The target is a protein from the archaeon Acidianus that contains a tRNA intron endonuclease catalytic domain. The site is a largely hydrophobic helical surface bordered by polar loops and strands, and the binder is a nanobody, numbered sequentially along its chain. All structures and binding effects described here are computed predictions, not measurements.

Target sequence: MTETKVEELLTKIMSSKISEKDLQELQAIYSNDKNFWNKISVVIDLRLRSKKAKISSKVDNLIYLYDSSGKVIGIVIIYNENEPLKINEIFKFIEIAKSSNVDAYLAIIDKYGDITYYNLSEVSLSKG

Starting nanobody: EVQLVESGGGLVQAGGSLRLSCVASGIIYSSKGKAWYRQPPGNERDWVATIFSTFTIYADSVKGRFTVSRDNAKNTLYLQMNSLEPEDTATYYCWDYSHKIWGQGTLVTVSS

Structure prediction before any mutation:
Amino acid sequence: MTETKVEELLTKIMSSKISEKDLQELQAIYSNDKNFWNKISVVIDLRLRSKKAKISSKVDNLIYLYDSSGKVIGIVIIYNENEPLKINEIFKFIEIAKSSNVDAYLAIIDKYGDITYYNLSEVSLSKG
Amino acid sequence: EVQLVESGGGLVQAGGSLRLSCVASGIIYSSKGKAWYRQPPGNERDWVATIFSTFTIYADSVKGRFTVSRDNAKNTLYLQMNSLEPEDTATYYCWDYSHKIWGQGTLVTVSS
């Protein structure tokens, strides 16, 4: 029921029908998650861009993208600008996306809350 | 120490406008989960608006009349209040979800 409840709350946000009680409930679901507002900000921004996006309940800082049939077509990983990028973690996400035949994106949130997206599926690295 | 300081309140006639400011000190950024609340005399605090990153949601009672904006360089969140009505009379507070702190409030009085 928690995943269903999160979707109900996000729908209320997107339709401007959310109350303060609803916001408190959403925060309670993520009560010990320091990335709470980042995850909410990114999923809302993606939905405003007409993407079918859902927050992962199993993997921290991950968002799933879906097509109209409900198939996962992409993954989005979230980093704050004040976090060092861990290149080995980025490569792991790219490999997971390739093995699952989905696109990989990186969302970076700056200190003002502005979000920049990078398409990691088109990254090609040369052997050195 | 992290602090929020509201200003811009005052006495205004119905139909008038005011702009409130919420200045954050320390490492609070206005776009990282902040809200405006108001407390009418003798009543509980009512939610007014919440800003996520670049998206803002509003209580039904203020939609179309109130607008939240920000100035990141000044660490300031604004509440532009237009078409004010006597029921908008309240002490207005800024709230930071991350640090769970309130400002001290700024009083808005709307006369009929």

Each variant is made from the best design so far, called the template, and compared with it.

K32R+S53E+F55R would impair predicted recognition of the target. True?

True, and severely. In the template, Lys32 hydrogen-bonds to target Asn38, Ser53 to the backbone of target Gly113, and Phe55 rests on target Ile13 and Ile44. The variant has no reliable pose. Putting charged arginine against two isoleucines is a plausible cause, though not an isolated one.

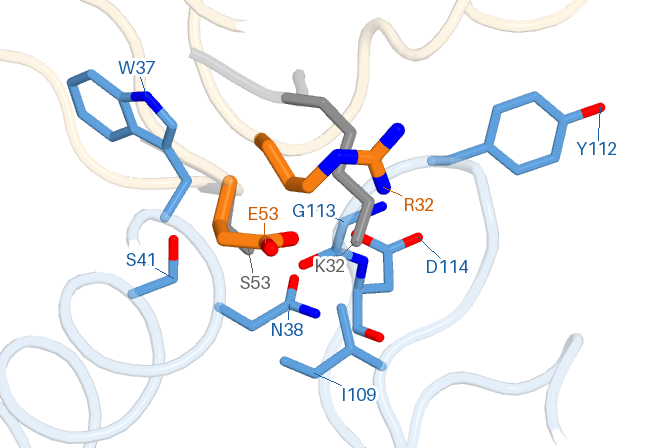
K32R and S53E, laid onto the earlier pose near target Asn38 and Gly113, with old side chains gray, new ones orange and target residues blue. Throughout, dashed lines are the polar contacts of just the one model drawn; the text goes by what most predictions agree on, which may be fewer bonds.

Compared with the template, does F52Y+S53Q+Y97L improve predicted binding?

No, it declines sharply, and the nanobody cannot be placed with confidence. Its Phe52 had touched target Leu23, Trp37 and Ile40, and its Tyr97 target Gln27 and Trp37. An added hydroxyl and a lost ring may disturb this patch, while glutamine may not reproduce the bond from binder Ser53 to target Gly113.

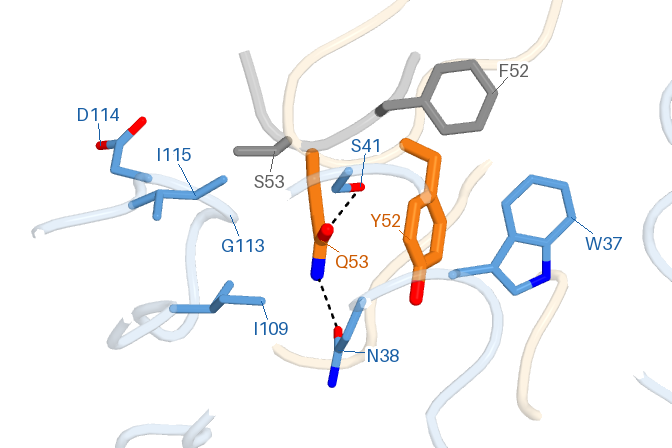
S53Q and F52Y near target Trp37, Ser41 and Gly113.

If S31W+S53L were made, would modelled binding suffer?

Yes, it would, and no dependable pose emerges. Both binder serines hydrogen-bond to the target backbone, Ser31 at Tyr112 and Gly113, Ser53 at Gly113. Their replacements lack hydroxyls and may be too bulky so close to that backbone.

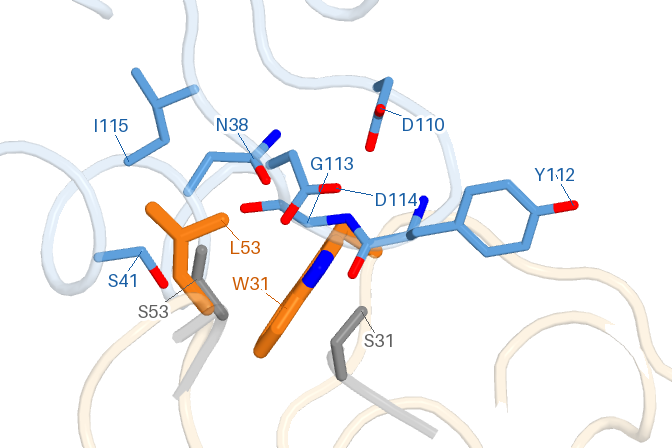
S31W and S53L, laid onto the earlier pose near target Tyr112 and Gly113.

S30G+S31V+F52I is expected to weaken recognition. Is that so?

No, predicted recognition improves, and this becomes the template. The pose shifts: binder Ile52 meets target Ile13 and Trp37, Gly30 grazes the surface, and Val31 makes no steady contact, giving up the serine's backbone bonds. Binder Tyr29 gains target Asn80 and Phe55 gains target Met14, while binder Arg70 loses its salt bridge to target Asp114. Better overall seating may outweigh the lost polar contacts, but no single mutation can be credited.

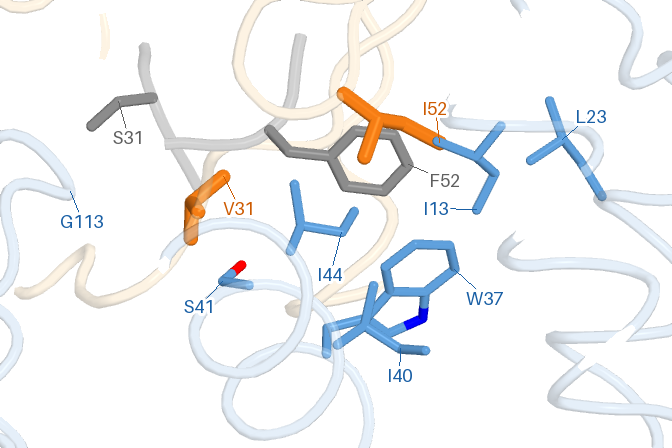
F52I and S31V near target Ile13, Trp37 and Gly113.

Does the Y29H+F55L+I57W version bind better than the template in the model?

No, modelled binding declines. Binder His29 hydrogen-bonds to target Asn82 but gives up the tyrosine's packing on Asn80, Asp110 and Lys111. Leu55 trades target Met14 for Ile44, and Trp57 reaches beyond target Ile18 to Ile13 and Ser16, while binder Ile52 loses Ile13. The new contacts apparently fail to repay the old.

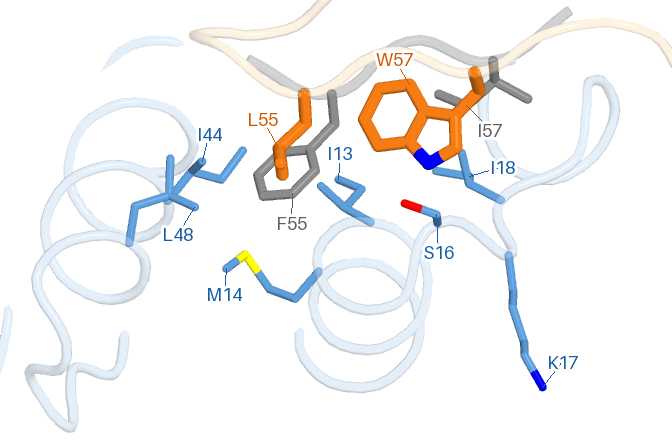
F55L and I57W near target Ile13, Met14 and Ile18.

Would predicted binding suffer with Y29S+K32N+I57L?

Yes. Binder Asn32 adds hydrogen bonds to target Ser41 and the Gly113 backbone, and Leu57 keeps target Ile18. Ser29, however, only brushes target Asn80, so losing the tyrosine's broad surface may cost more than the new bonds supply.

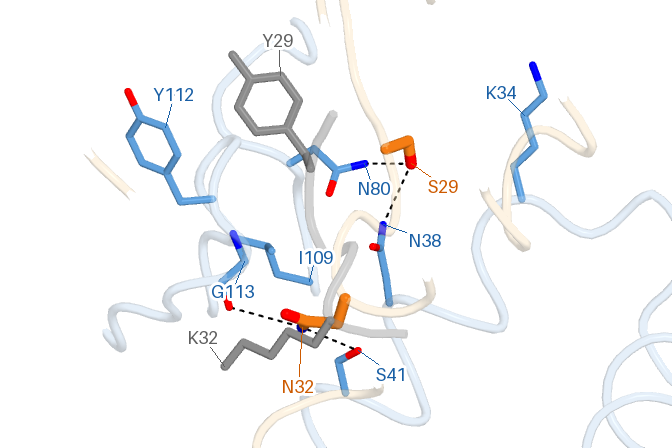
K32N and Y29S near target Ser41, Asn80 and Gly113.

K32Y+S53H would impair computed recognition. True?

Not true; it improves, and both mutations enter the template. Binder Lys32 lay against target Gly113, whereas Tyr32 packs on target Trp37 and Asn38 and hydrogen-bonds to Asn38. Binder Ser53 hardly reached the target, but His53 packs on Ile44 and Asp45 and hydrogen-bonds to Asp45. Rings with polar groups seem suited to this mixed surface.

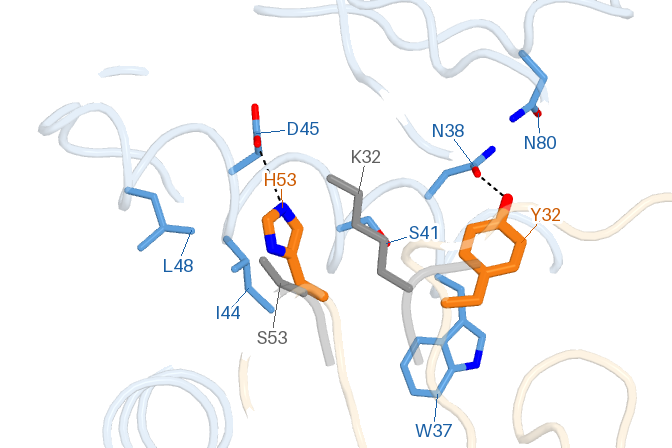
K32Y and S53H near target Trp37, Asn38, Ile44 and Asp45.

Against the template, is Y32K+Y97I predicted to bind better?

No, far worse. Binder Lys32 forms a salt bridge with target Asp114 but abandons Trp37 and Asn38. Ile97 keeps target Trp37 yet loses the packing and backbone hydrogen bond with Gln27. The salt bridge appears a poor exchange for two tyrosines.

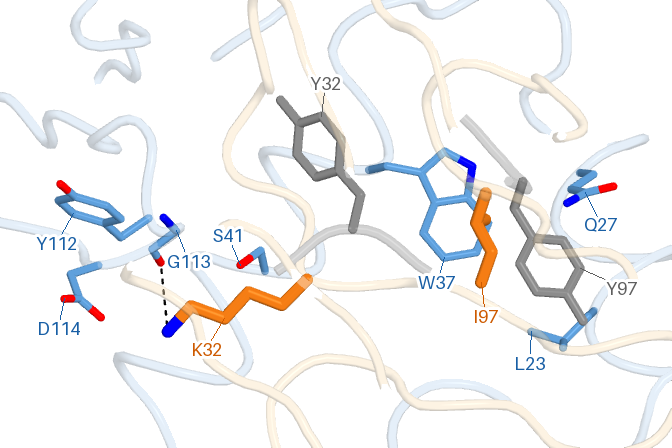
Y32K and Y97I near target Gln27, Trp37 and Asp114.

If H53N were made, would the expected binding suffer?

Yes, it would. Binder Asn53 still touches target Ile44 but loses both packing and the hydrogen bond with Asp45, and binder Tyr29 slips off target Ile109, Asp110 and Lys111. This single mutation supports a role for histidine, whose longer reach probably matters.

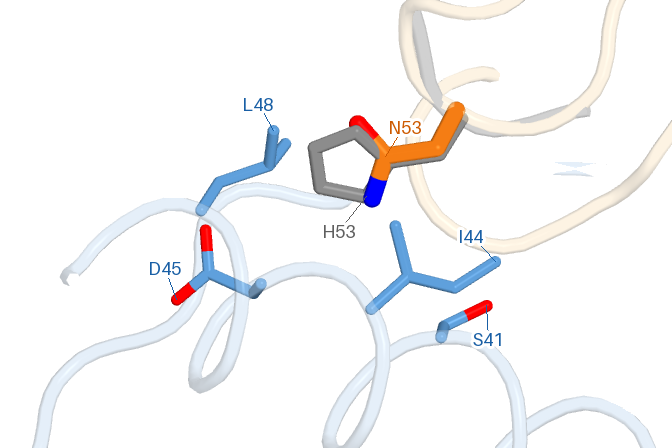
H53N near target Ile44 and Asp45.

Y29S+G30K+Y97F would weaken modelled recognition. Is that true?

It is, by a wide margin. Binder Tyr29 covered target Asn80 and Ile109 through Lys111 and hydrogen-bonded to Asn82. Ser29 only skims that region, and Lys30 engages little more than glycine did. Phe97 keeps its packing but loses the backbone bond to target Gln27. The missing ring at 29 is the likeliest culprit.

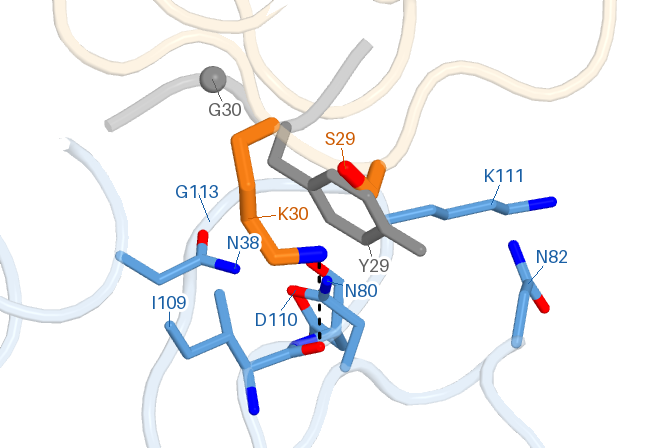
Y29S and G30K near target Asn80, Asn82 and Lys111.

Does Y29K+I52T improve on the template's predicted binding?

No, it falls steeply. Binder Lys29 scarcely reaches target Asn82, and the smaller, more polar Thr52 keeps target Trp37 but loses Ile13. The pose shifts, and binder Tyr32 loses its Trp37 packing and Asn38 bond, suggesting that these anchors depend on one another.

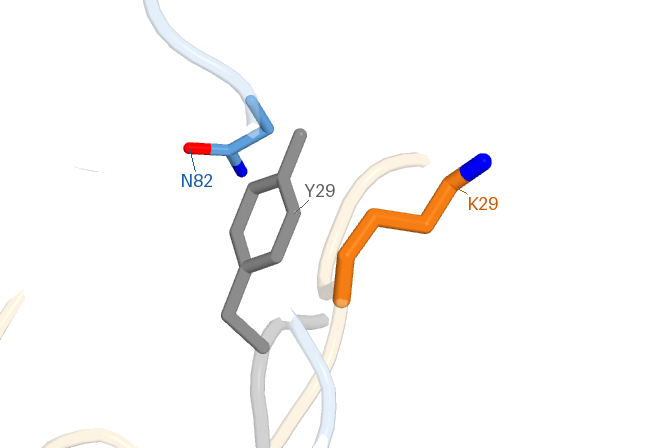
Y29K near target Asn82, with the old binder laid onto the new pose.

Would G33P make computed binding suffer?

No, it holds about steady, and the template is unchanged. Binder Pro33 packs on target Trp37, which glycine only grazed, but binder Tyr32 and Ile52 lose that residue. The contact seems redistributed rather than increased.

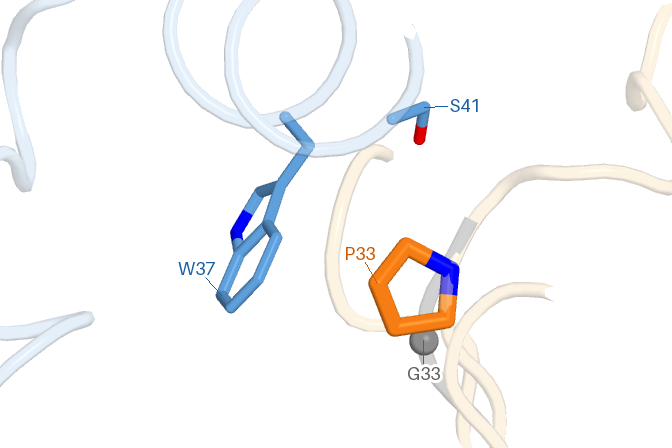
G33P near target Trp37 and Ser41.

V31F+Y32A+T50D would impair predicted recognition. True?

True, greatly, and the pose becomes uncertain. Binder Val31 had nestled against target Ser41 and Gly113, where phenylalanine may be too large. Ala32 removes the ring from target Trp37 and Asn38, and Asp50 brings charge where threonine touched target Leu23. Any of these could contribute.

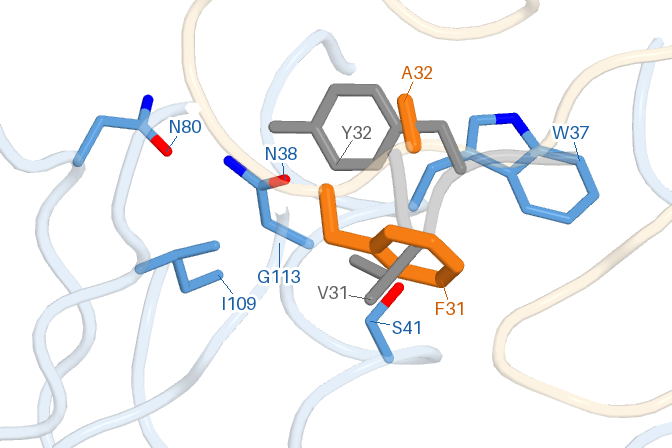
V31F and Y32A near target Trp37, Asn38 and Ser41.

Compared with the template, does I57V improve modelled binding?

Yes, and the mutation is carried forward. Binder Val57 is one carbon smaller than isoleucine and touches the same target residues, Ser16 and Ile18. The contacts do not explain the gain.

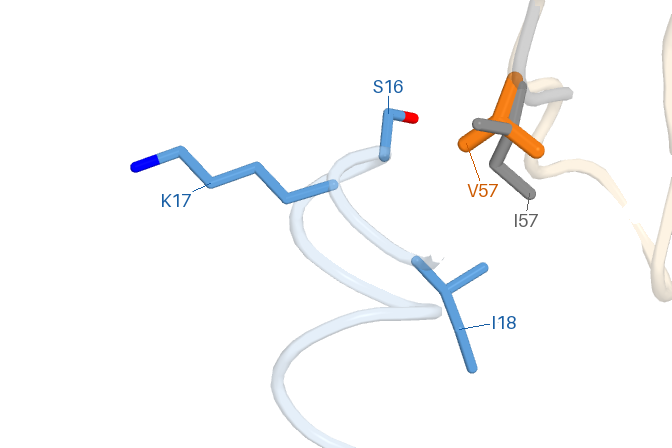
I57V near target Ser16 and Ile18.

If F55G were made, would predicted binding suffer?

Yes, heavily. Binder Phe55 spans target Ile13, Met14, Ile44 and Leu48, whereas glycine makes no lasting contact. The pose shifts and binder Tyr29 loses target Asn82, Ile109 and Asp110, which new hydrogen bonds to the target backbone do not offset. The ring probably anchors the whole arrangement.

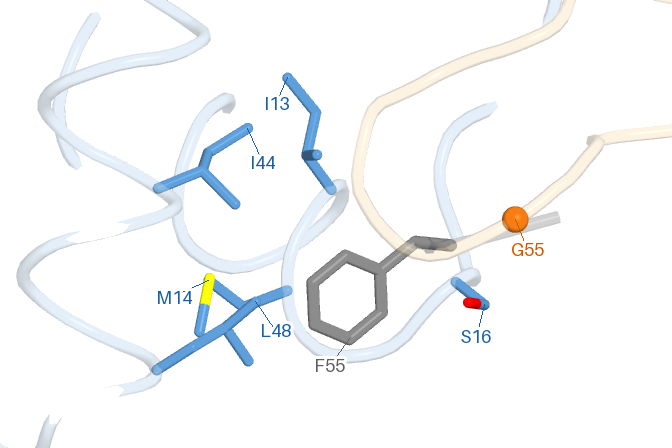
F55G near target Ile13, Met14, Ile44 and Leu48.

T54R+F55V is expected to impair recognition. Is that so?

Yes, predicted recognition weakens. Binder Thr54 only brushed target Leu48, while Arg54 forms a salt bridge with target Asp114. But Val55 retains only Ile13 of the hydrophobic patch, and binder Tyr29 again loses contacts. Valine seems too small to stand in for the ring.

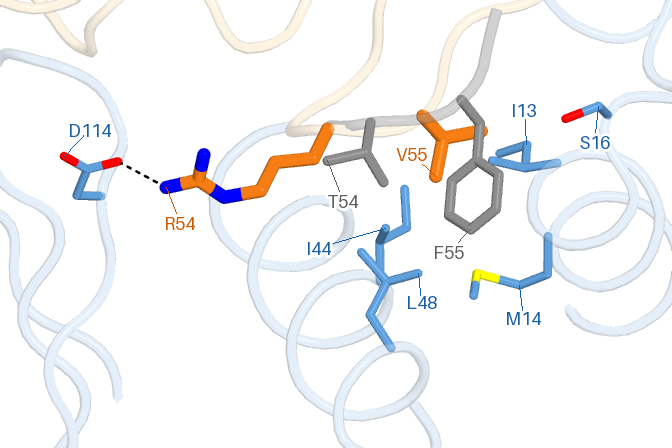
F55V and T54R near target Ile13, Leu48 and Asp114.

The best design overall carries S30G+S31V+K32Y+F52I+S53H+I57V. Its predicted binding is far better than that of the start, with moderate confidence in the modelled interface.

Final nanobody: EVQLVESGGGLVQAGGSLRLSCVASGIIYGVYGKAWYRQPPGNERDWVATIIHTFTVYADSVKGRFTVSRDNAKNTLYLQMNSLEPEDTATYYCWDYSHKIWGQGTLVTVSS

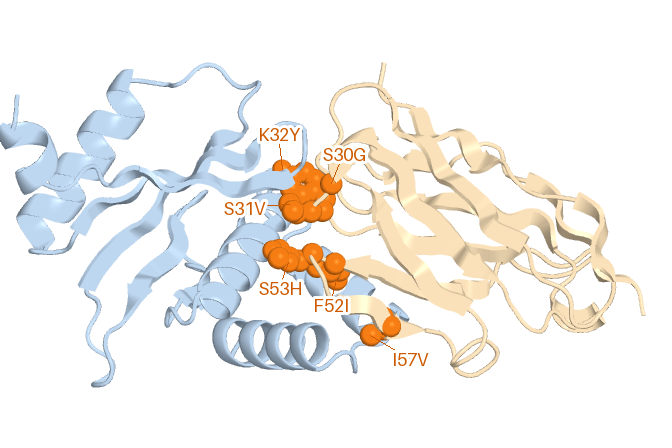
The final complex, with the target pale blue, the binder pale orange and side chains that differ from the start as orange spheres.

What does this target want from a binder?

The predictions favor a large hydrophobic ring at binder position 55, covering target Ile13, Met14, Ile44 and Leu48, and histidine at 53, reaching target Asp45. Single mutations support both, as well as valine over isoleucine at 57. They also favor tyrosines at 29, against the target's Asn80 and Lys111 region, and at 32 and 97, against target Trp37, with compact hydrophobic residues at 31 and 52, although these were only changed in combinations.

The predictions argue against shrinking the aromatic anchors or placing charge against hydrophobic patches. Extra hydrogen bonds, or a salt bridge to target Asp114, did not rescue variants that gave up those rings.